Tuning a minibinder against molybdopterin synthase

A tryptophan on a strand of the target offers the binder a broad aromatic face, with a tyrosine, a methionine and several charged side chains in the same site. The target is the catalytic subunit of molybdopterin synthase from Gammaproteobacteria, and the binder has 76 residues. All structures and binding outcomes here are predictions from modeled complexes, not measurements.

Target sequence: MEIQLSETPFDPYALLRDFEREPDHLRAHFGAASLFIGTMRDFNEGEAVESLWLEHYPRMTEHELQRIAQEVQQSAPFKRGLIVHRVGHIVPGETIVLIGTWSCHRAEAITATSRMIEALKHRAPFWKKEQRGTKSHWVESNTSGSGINVASKPVKT

Starting binder: QKFFFLAFKVKKPEKQVEKFVRALRSFLRSASGDGDAPRVRVVYDPERGYIIIYAPGSVDPEFRELARFLKERLQQ

In silico complex, binder last:
């Protein structure tokens, strides 16, 4: 399993070609490849989006992506895998994520890719901030509907 | 005995905070080895919207860097 974090734009098709050319890629052993390419849209929630910022703590991100890959391998065994995830400043049309799985049969590859996508969505510790028009804001999520706003002293010794 | 205690209001969306705290706890548990509780604990109160970071005793420099990162990023 190979995991890469890129702070710059990448070409997912060039990365796939290079990955399949590596000596470890035993092409004749695989009967299926399942590929997912996620790209940045120019809208979200009915509003135009000019850019996206993905921030993270690298050691934690790497740790969590490795855990996801290991858990998916146990439930949907694949022979070879690749995750490349963009971080930093992203503009519409750029690739955010590339996921590839290679297996003997299509069921394992399709299932593994699908489970990785869902796990990344729910578990990857990225902070998303969108620039919409002249405003920027962190991407909101549904709240539980309760909120006590408590002003507190942030540090005690 | 000393302890380290930091509490601050979180300005980030709840789901992003929950994902981050879960990943942070998993990371700290992994760094502590088999079965040991981490010396540093992170508590998130979604109803009140704040995070508490605490540990008994002194903390090492690596934790201070992580705490500074969390404070800077979560209060934006």

The binder docks mainly through two helices. Each round mutates the current lead, meaning the best design so far, and is judged against it.

Round 1 is G49N, at a binder strand glycine with no steady target contact. Predicted engagement of the target stays about the same, although the variant has no reliable pose to interpret. The starting design remains the current lead.

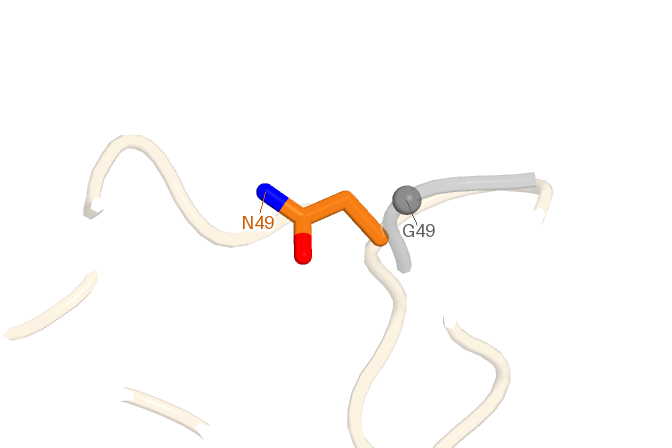
G49N, with no target residue near enough to draw; close-ups show old side chains in gray, new ones in orange and target residues in blue. Only one of the repeated predictions is pictured each time, with dashes for its possible hydrogen bonds; some don't hold up in repeat predictions, and the text doesn't count them.

Round 2 is K19R+F69W. In the binder's first helix, Lys19 hydrogen bonds to the backbone of target Lys121 and lies against His122 and Arg123; in its second, Phe69 rests on target Tyr57. The substitutions enhance predicted affinity, and both are kept. In a shifted pose, Arg19 bonds to the target backbone at Ala124 and Phe126, while Trp69 covers His56 as well as Tyr57. Arginine's extra hydrogen bond donors and tryptophan's larger ring could each help.

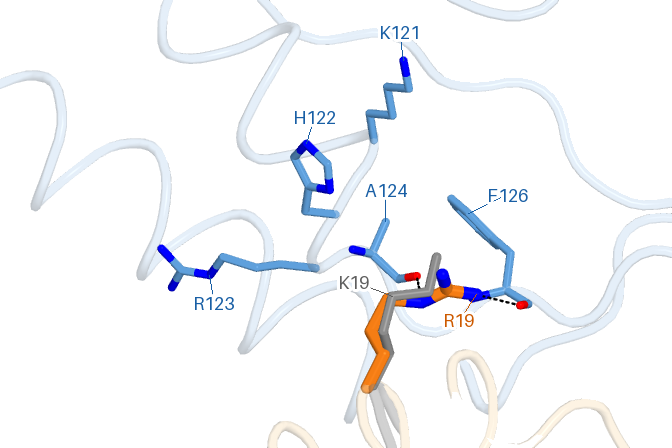
K19R with target Lys121, His122, Arg123, Ala124 and Phe126, the old binder overlaid on the new pose.

Round 3 is K9R+Q16E. Binder Lys9, on a strand, has no steady contact, and Gln16, in the first helix, leans on target Trp127. The pair has essentially no predicted effect and is dropped. Arg9 stays off the interface and Glu16 still meets Trp127, probably because it is so close to glutamine in shape.

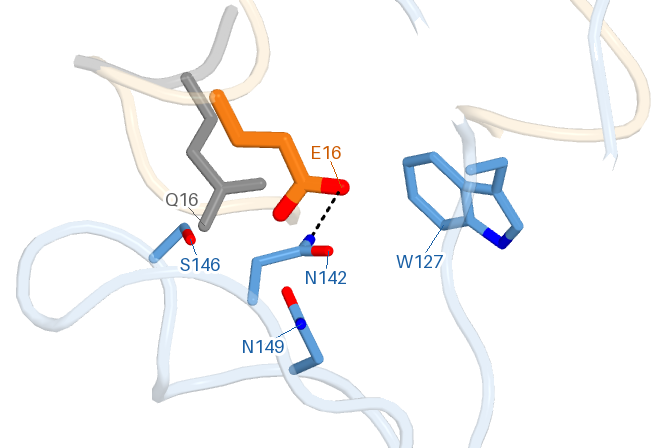
Q16E with target Trp127, Asn142, Ser146 and Asn149, the old binder overlaid on the new pose.

Round 4 is Q1W+Q16V+R19W. Binder Gln1 grazes the target's tail, Gln16 sits on target Trp127, and Arg19 makes its backbone bonds. Compared with the current lead, the variant is predicted to lose a great deal of affinity. No credible pose emerges. Tryptophan cannot reproduce arginine's bonding, which is one plausible cause among three changes.

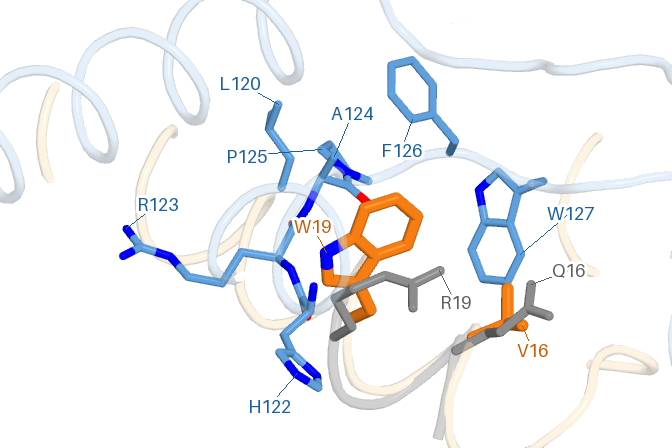
R19W and Q16V overlaid on the earlier pose, with target Leu120 and His122 through Trp127.

Round 5 is S30G, where the binder's first helix just brushes target His63. This mutation is expected to raise affinity, and it is carried forward. Gly30 makes no steady contact, but the binder shifts so that its Phe27 reaches target Tyr57, while its Arg73 loses a salt bridge to target Glu55. Removing the side chain may let the helix settle differently.

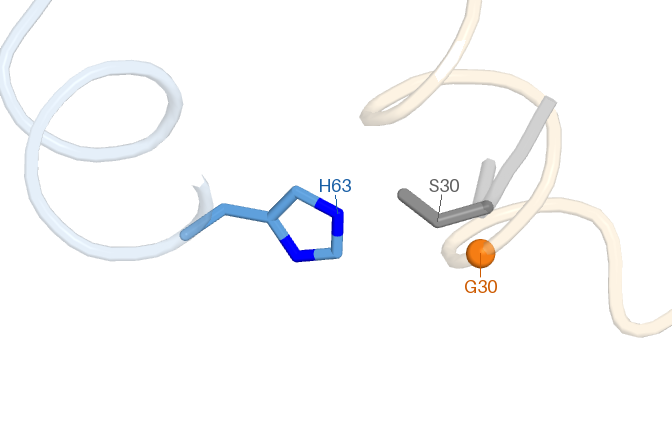
S30G beside target His63.

Round 6 is E65D+K71S, both in the second helix. Binder Glu65 forms a salt bridge with target Arg59, while Lys71 has no steady contact. Modeled engagement intensifies, making this the current lead. The shorter Asp65 gives up that bridge and only skims target Tyr57, and Ser71 stays clear. The gain may come from repositioning: binder Glu62 now lies against Tyr57, Trp69 reaches target Trp127, and Arg73 pairs with target Glu55 again.

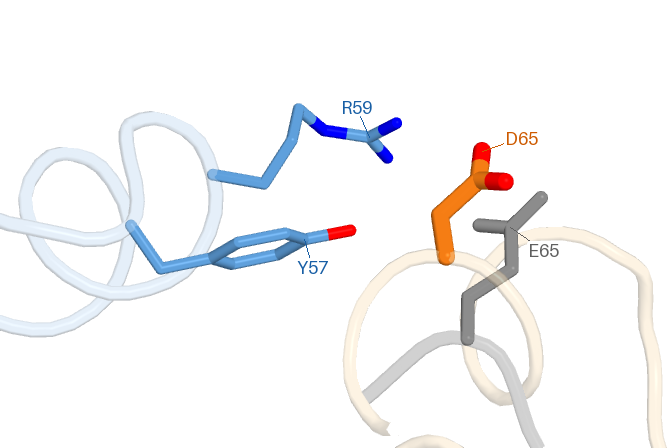
E65D with target Tyr57 and Arg59.

Round 7 is K12Q+Q16R. The binder's loop residue Lys12 and its Gln16 both touch target Trp127, and Gln16 also bonds to the backbone of target Lys128. The substitutions sharply reduce predicted affinity and are discarded. Both new residues still reach Trp127, but the binder docks differently, with Arg16 near the positive charge of Lys128. Repulsion may contribute in this pose.

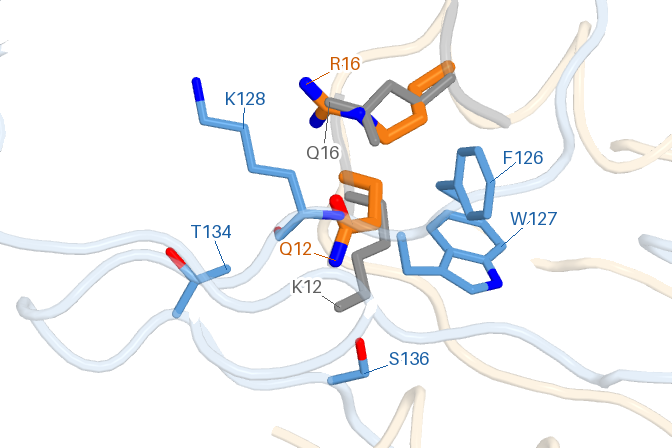
Q16R and K12Q with target Phe126, Trp127, Lys128, Thr134 and Ser136, the old binder overlaid on the new pose.

Round 8 is L66W+W69L. Binder Leu66 rests on target Tyr57, and Trp69 spans target His56, Tyr57 and Trp127. The prediction for this swap is strongly unfavorable. Trp66 goes to target Met60, Leu69 loses steady contact, and binder Phe27 and Glu62 come away from Tyr57. A large ring at 66 apparently cannot stand in for one at 69.

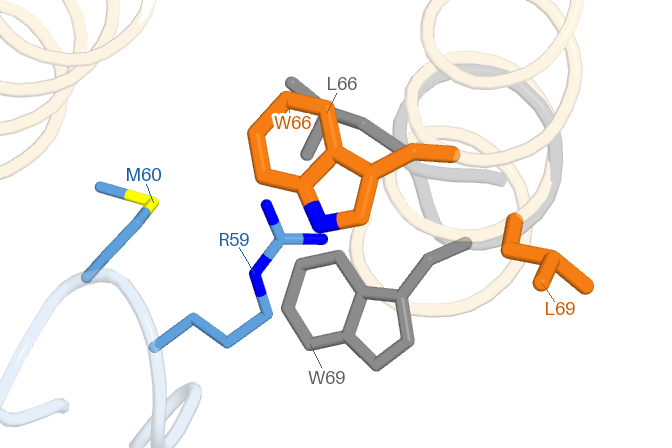
W69L and L66W with target Arg59 and Met60, the old binder overlaid on the new pose.

Round 9 is F27W+W69M. Binder Phe27 nestles among target Tyr57, Arg59, Met60 and His63, while Trp69 reaches from His56 and Tyr57 to Trp127. Against the current lead, affinity is predicted to fall steeply. There is no dependable pose to inspect, but tryptophan may crowd position 27, and methionine lacks the flat face of Trp69.

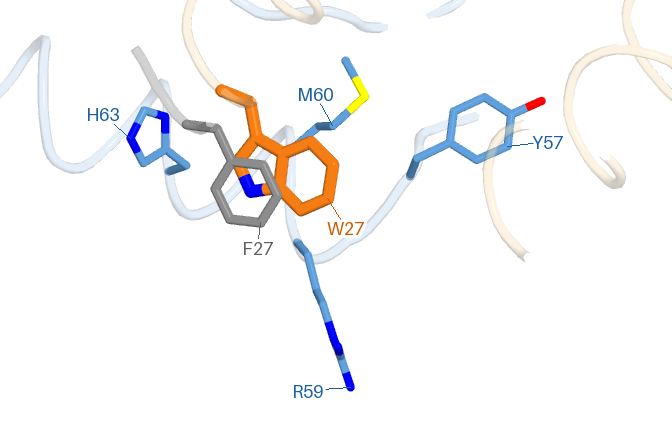
F27W with target Tyr57, Arg59, Met60 and His63.

Round 10 is A23S+F27H. Binder Ala23 fits against target Glu64 and Pro125, a helical turn from Phe27 and its contacts around target Met60. These mutations are expected to lower affinity severely. The pose is again uncertain. Both add polarity to closely packed positions, where shedding water could be costly.

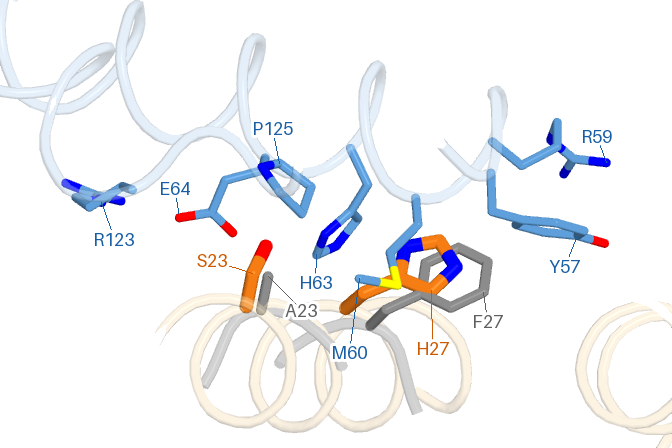
F27H and A23S overlaid on the earlier pose, with target Tyr57, Arg59, Met60, His63, Glu64, Arg123 and Pro125.

Round 11 is Q16R alone, replacing the glutamine that touches target Trp127 and bonds to the Lys128 backbone. Predicted engagement wanes drastically. Arg16 keeps Trp127 but not the hydrogen bond; binder Lys12 also leaves Trp127, and Arg19 loses its bond to target Phe126. In this background, the longer, charged side chain seems to unsettle its neighbors.

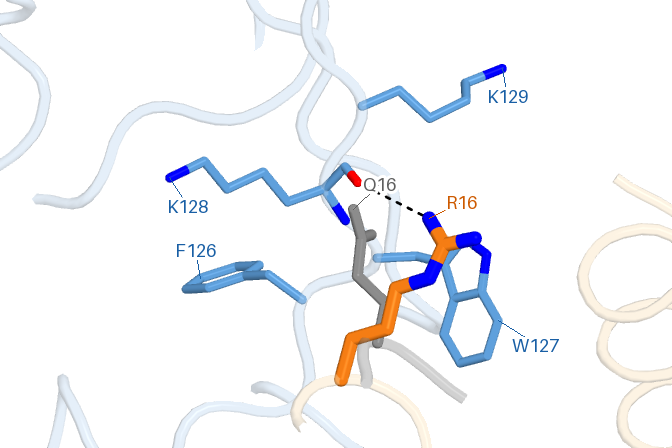
Q16R with target Phe126, Trp127, Lys128 and Lys129.

Round 12 is V17A+R73Q. Binder Val17, in the first helix, contacts target Trp127, and Arg73, in the second, pairs with target Glu55. The substitutions reduce modeled affinity and are not kept. Ala17 still touches Trp127, but neutral Gln73 hardly reaches Glu55, and binder Trp69 slips off Trp127. The missing salt bridge is a reasonable suspect, though it is not tested alone.

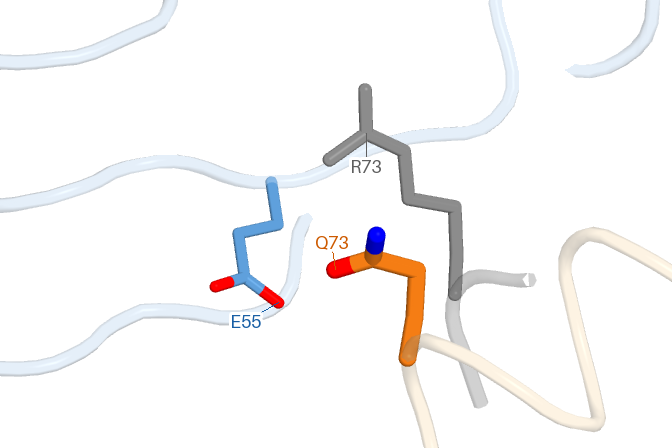
R73Q beside target Glu55.

Round 13 is K15E+Q16R+L70V. Binder Lys15 and Leu70, one in each helix, lack steady contacts, while Gln16 holds target Trp127 and the Lys128 backbone. The combination is predicted to be unfavorable. Glu15 and Val70 just graze target His122 and Met60, respectively, and Arg16 lies against target Trp127 and Glu140. Binder Arg19 loses its backbone bonds to target Ala124 and Phe126, which may outweigh those additions.

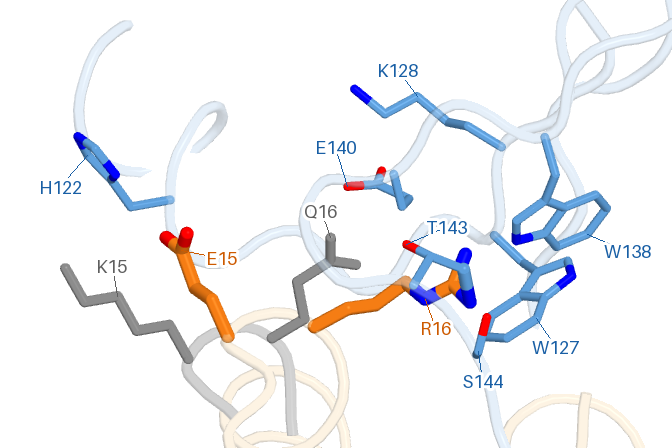
Q16R and K15E with target His122, Trp127, Lys128, Trp138, Glu140, Thr143 and Ser144, the old binder overlaid on the new pose.

Round 14 is S26A+L66A+R73K. Binder Ser26, in the first helix, hydrogen bonds to target Arg67, Leu66 rests on target Tyr57, and Arg73 pairs with target Glu55. Relative to the current lead, predicted affinity declines. The alanines still touch the same partners and Lys73 keeps the salt bridge. However, the bond to Arg67 goes, as do those from binder Arg19 to target Phe126 and binder Glu62 to Tyr57. These contacts don't single out a cause.

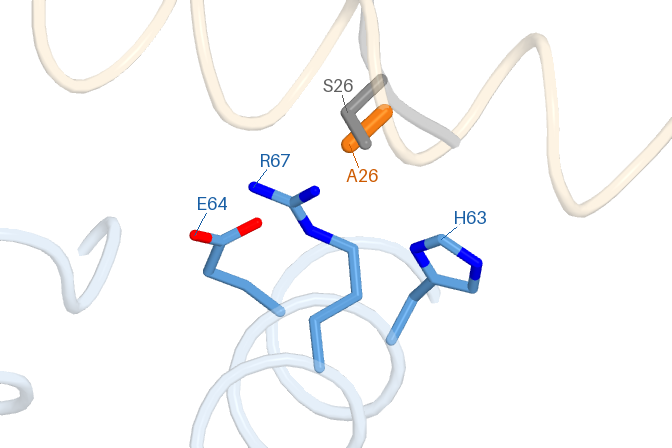
S26A with target His63, Glu64 and Arg67.

Round 15 is K12Q+S26A+L66A, changing the binder residues that touch target Trp127, Arg67 and Tyr57, respectively. This set is expected to raise affinity, and it becomes the current lead. All three keep their partners, and the Ala26 backbone bonds to target His63. Binder Arg19 gains a bond to the target Lys121 backbone and Phe20 meets target Pro125, while Gln16 and Val17 leave Trp127. Since round 14 shares both alanines, the difference points to gaining Gln12, keeping Arg73, or both.

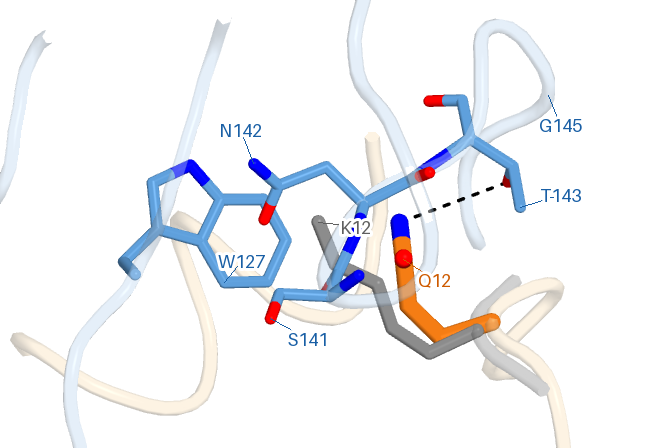
K12Q with target Trp127, Ser141, Asn142, Thr143 and Gly145, the old binder overlaid on the new pose.

Round 16 is Q16R+R48T. Binder Gln16 now sits against target Ser141, and Arg48, in a loop, has no steady contact. Predicted engagement persists about unchanged, so the current lead stays. Arg16 reaches target Trp127 and the Lys128 backbone, binder Leu74 also meets Trp127, and Thr48 stays clear. Arginine may be tolerated now because it no longer displaces a glutamine making those contacts.

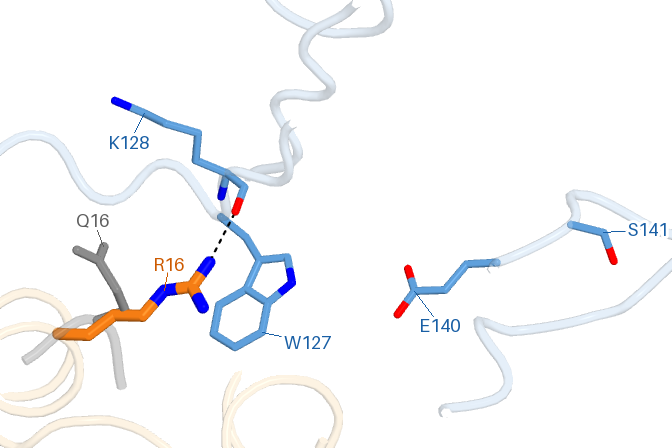
Q16R with target Trp127, Lys128, Glu140 and Ser141.

Round 17 is D65S, at a binder aspartate now lying against target Tyr57. The substitution is roughly neutral for predicted affinity and is not adopted. Ser65 keeps the contact and adds a hydrogen bond to Tyr57, suggesting that a negative charge is dispensable here.

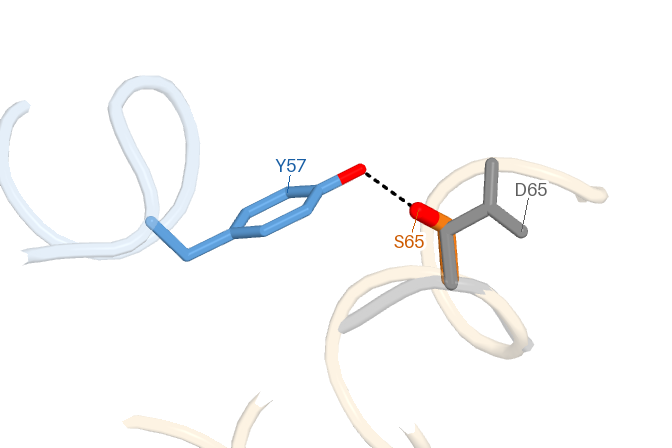
D65S beside target Tyr57.

Round 18 is F5N+L6A+Q16R. Binder Phe5 and Leu6 lie on a strand without steady target contacts, and Gln16 touches target Ser141. The prediction is favorable, and all three are kept. As in round 16, Arg16 takes up target Trp127 and the Lys128 backbone, and binder Leu74 joins it on Trp127. Asn5 and Ala6 stay off the interface, so any help from them is presumably indirect; the contacts don't explain why this variant does better than round 16's.

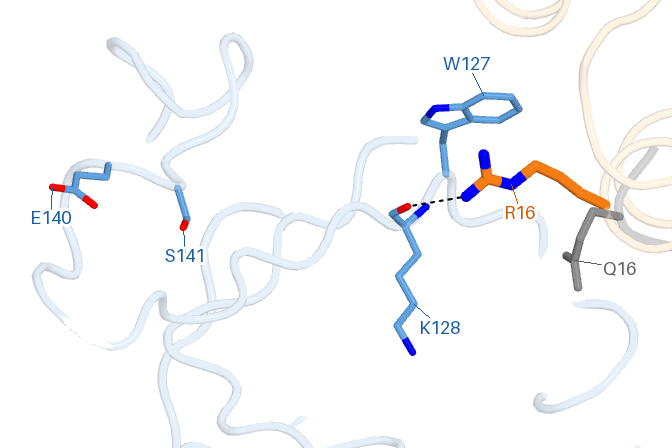
Q16R with target Trp127, Lys128, Glu140 and Ser141.

That variant is the best overall, with a confidently modeled interface and predicted binding far better than the start. It carries F5N+L6A+K12Q+Q16R+K19R+S26A+S30G+E65D+L66A+F69W+K71S.

Final binder: QKFFNAAFKVKQPEKRVERFVRALRAFLRGASGDGDAPRVRVVYDPERGYIIIYAPGSVDPEFRDAARWLSERLQQ

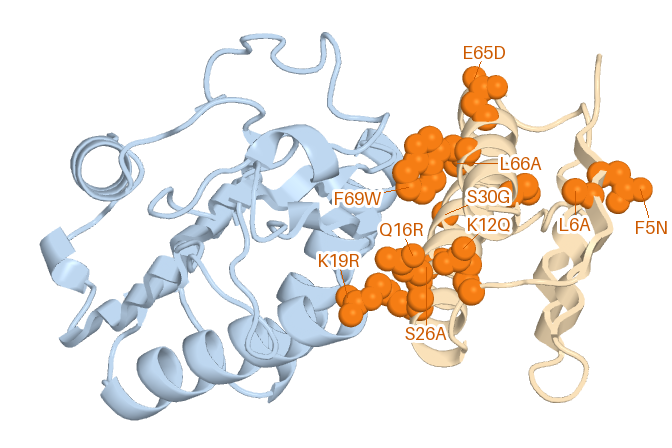
The whole final complex, with the target pale blue, the binder pale orange and side chains that differ from the start as orange spheres.

The predictions favor a binder that surrounds target Trp127 and Tyr57. Tryptophan at binder position 69 spans both, phenylalanine at 20 covers target Pro125 through Trp127, and phenylalanine at 27 fits among target Tyr57, Arg59, Met60 and His63. Small residues suit binder positions 23, 26, 30 and 66, and a short polar one suffices at 65. Among the charged positions, the models favor arginine at 19 for the target's loop backbone and at 73 for target Glu55, and they retain Glu62 opposite target Arg59.

They argue against shrinking binder Trp69, enlarging Phe27, adding polarity at 23 and 27, or removing the charge at 19 or 73, though each warning rests on combined mutations. Arginine at 16 depends on context: it is predicted to be tolerated only in the later background, where it reaches both Trp127 and the Lys128 backbone of the target.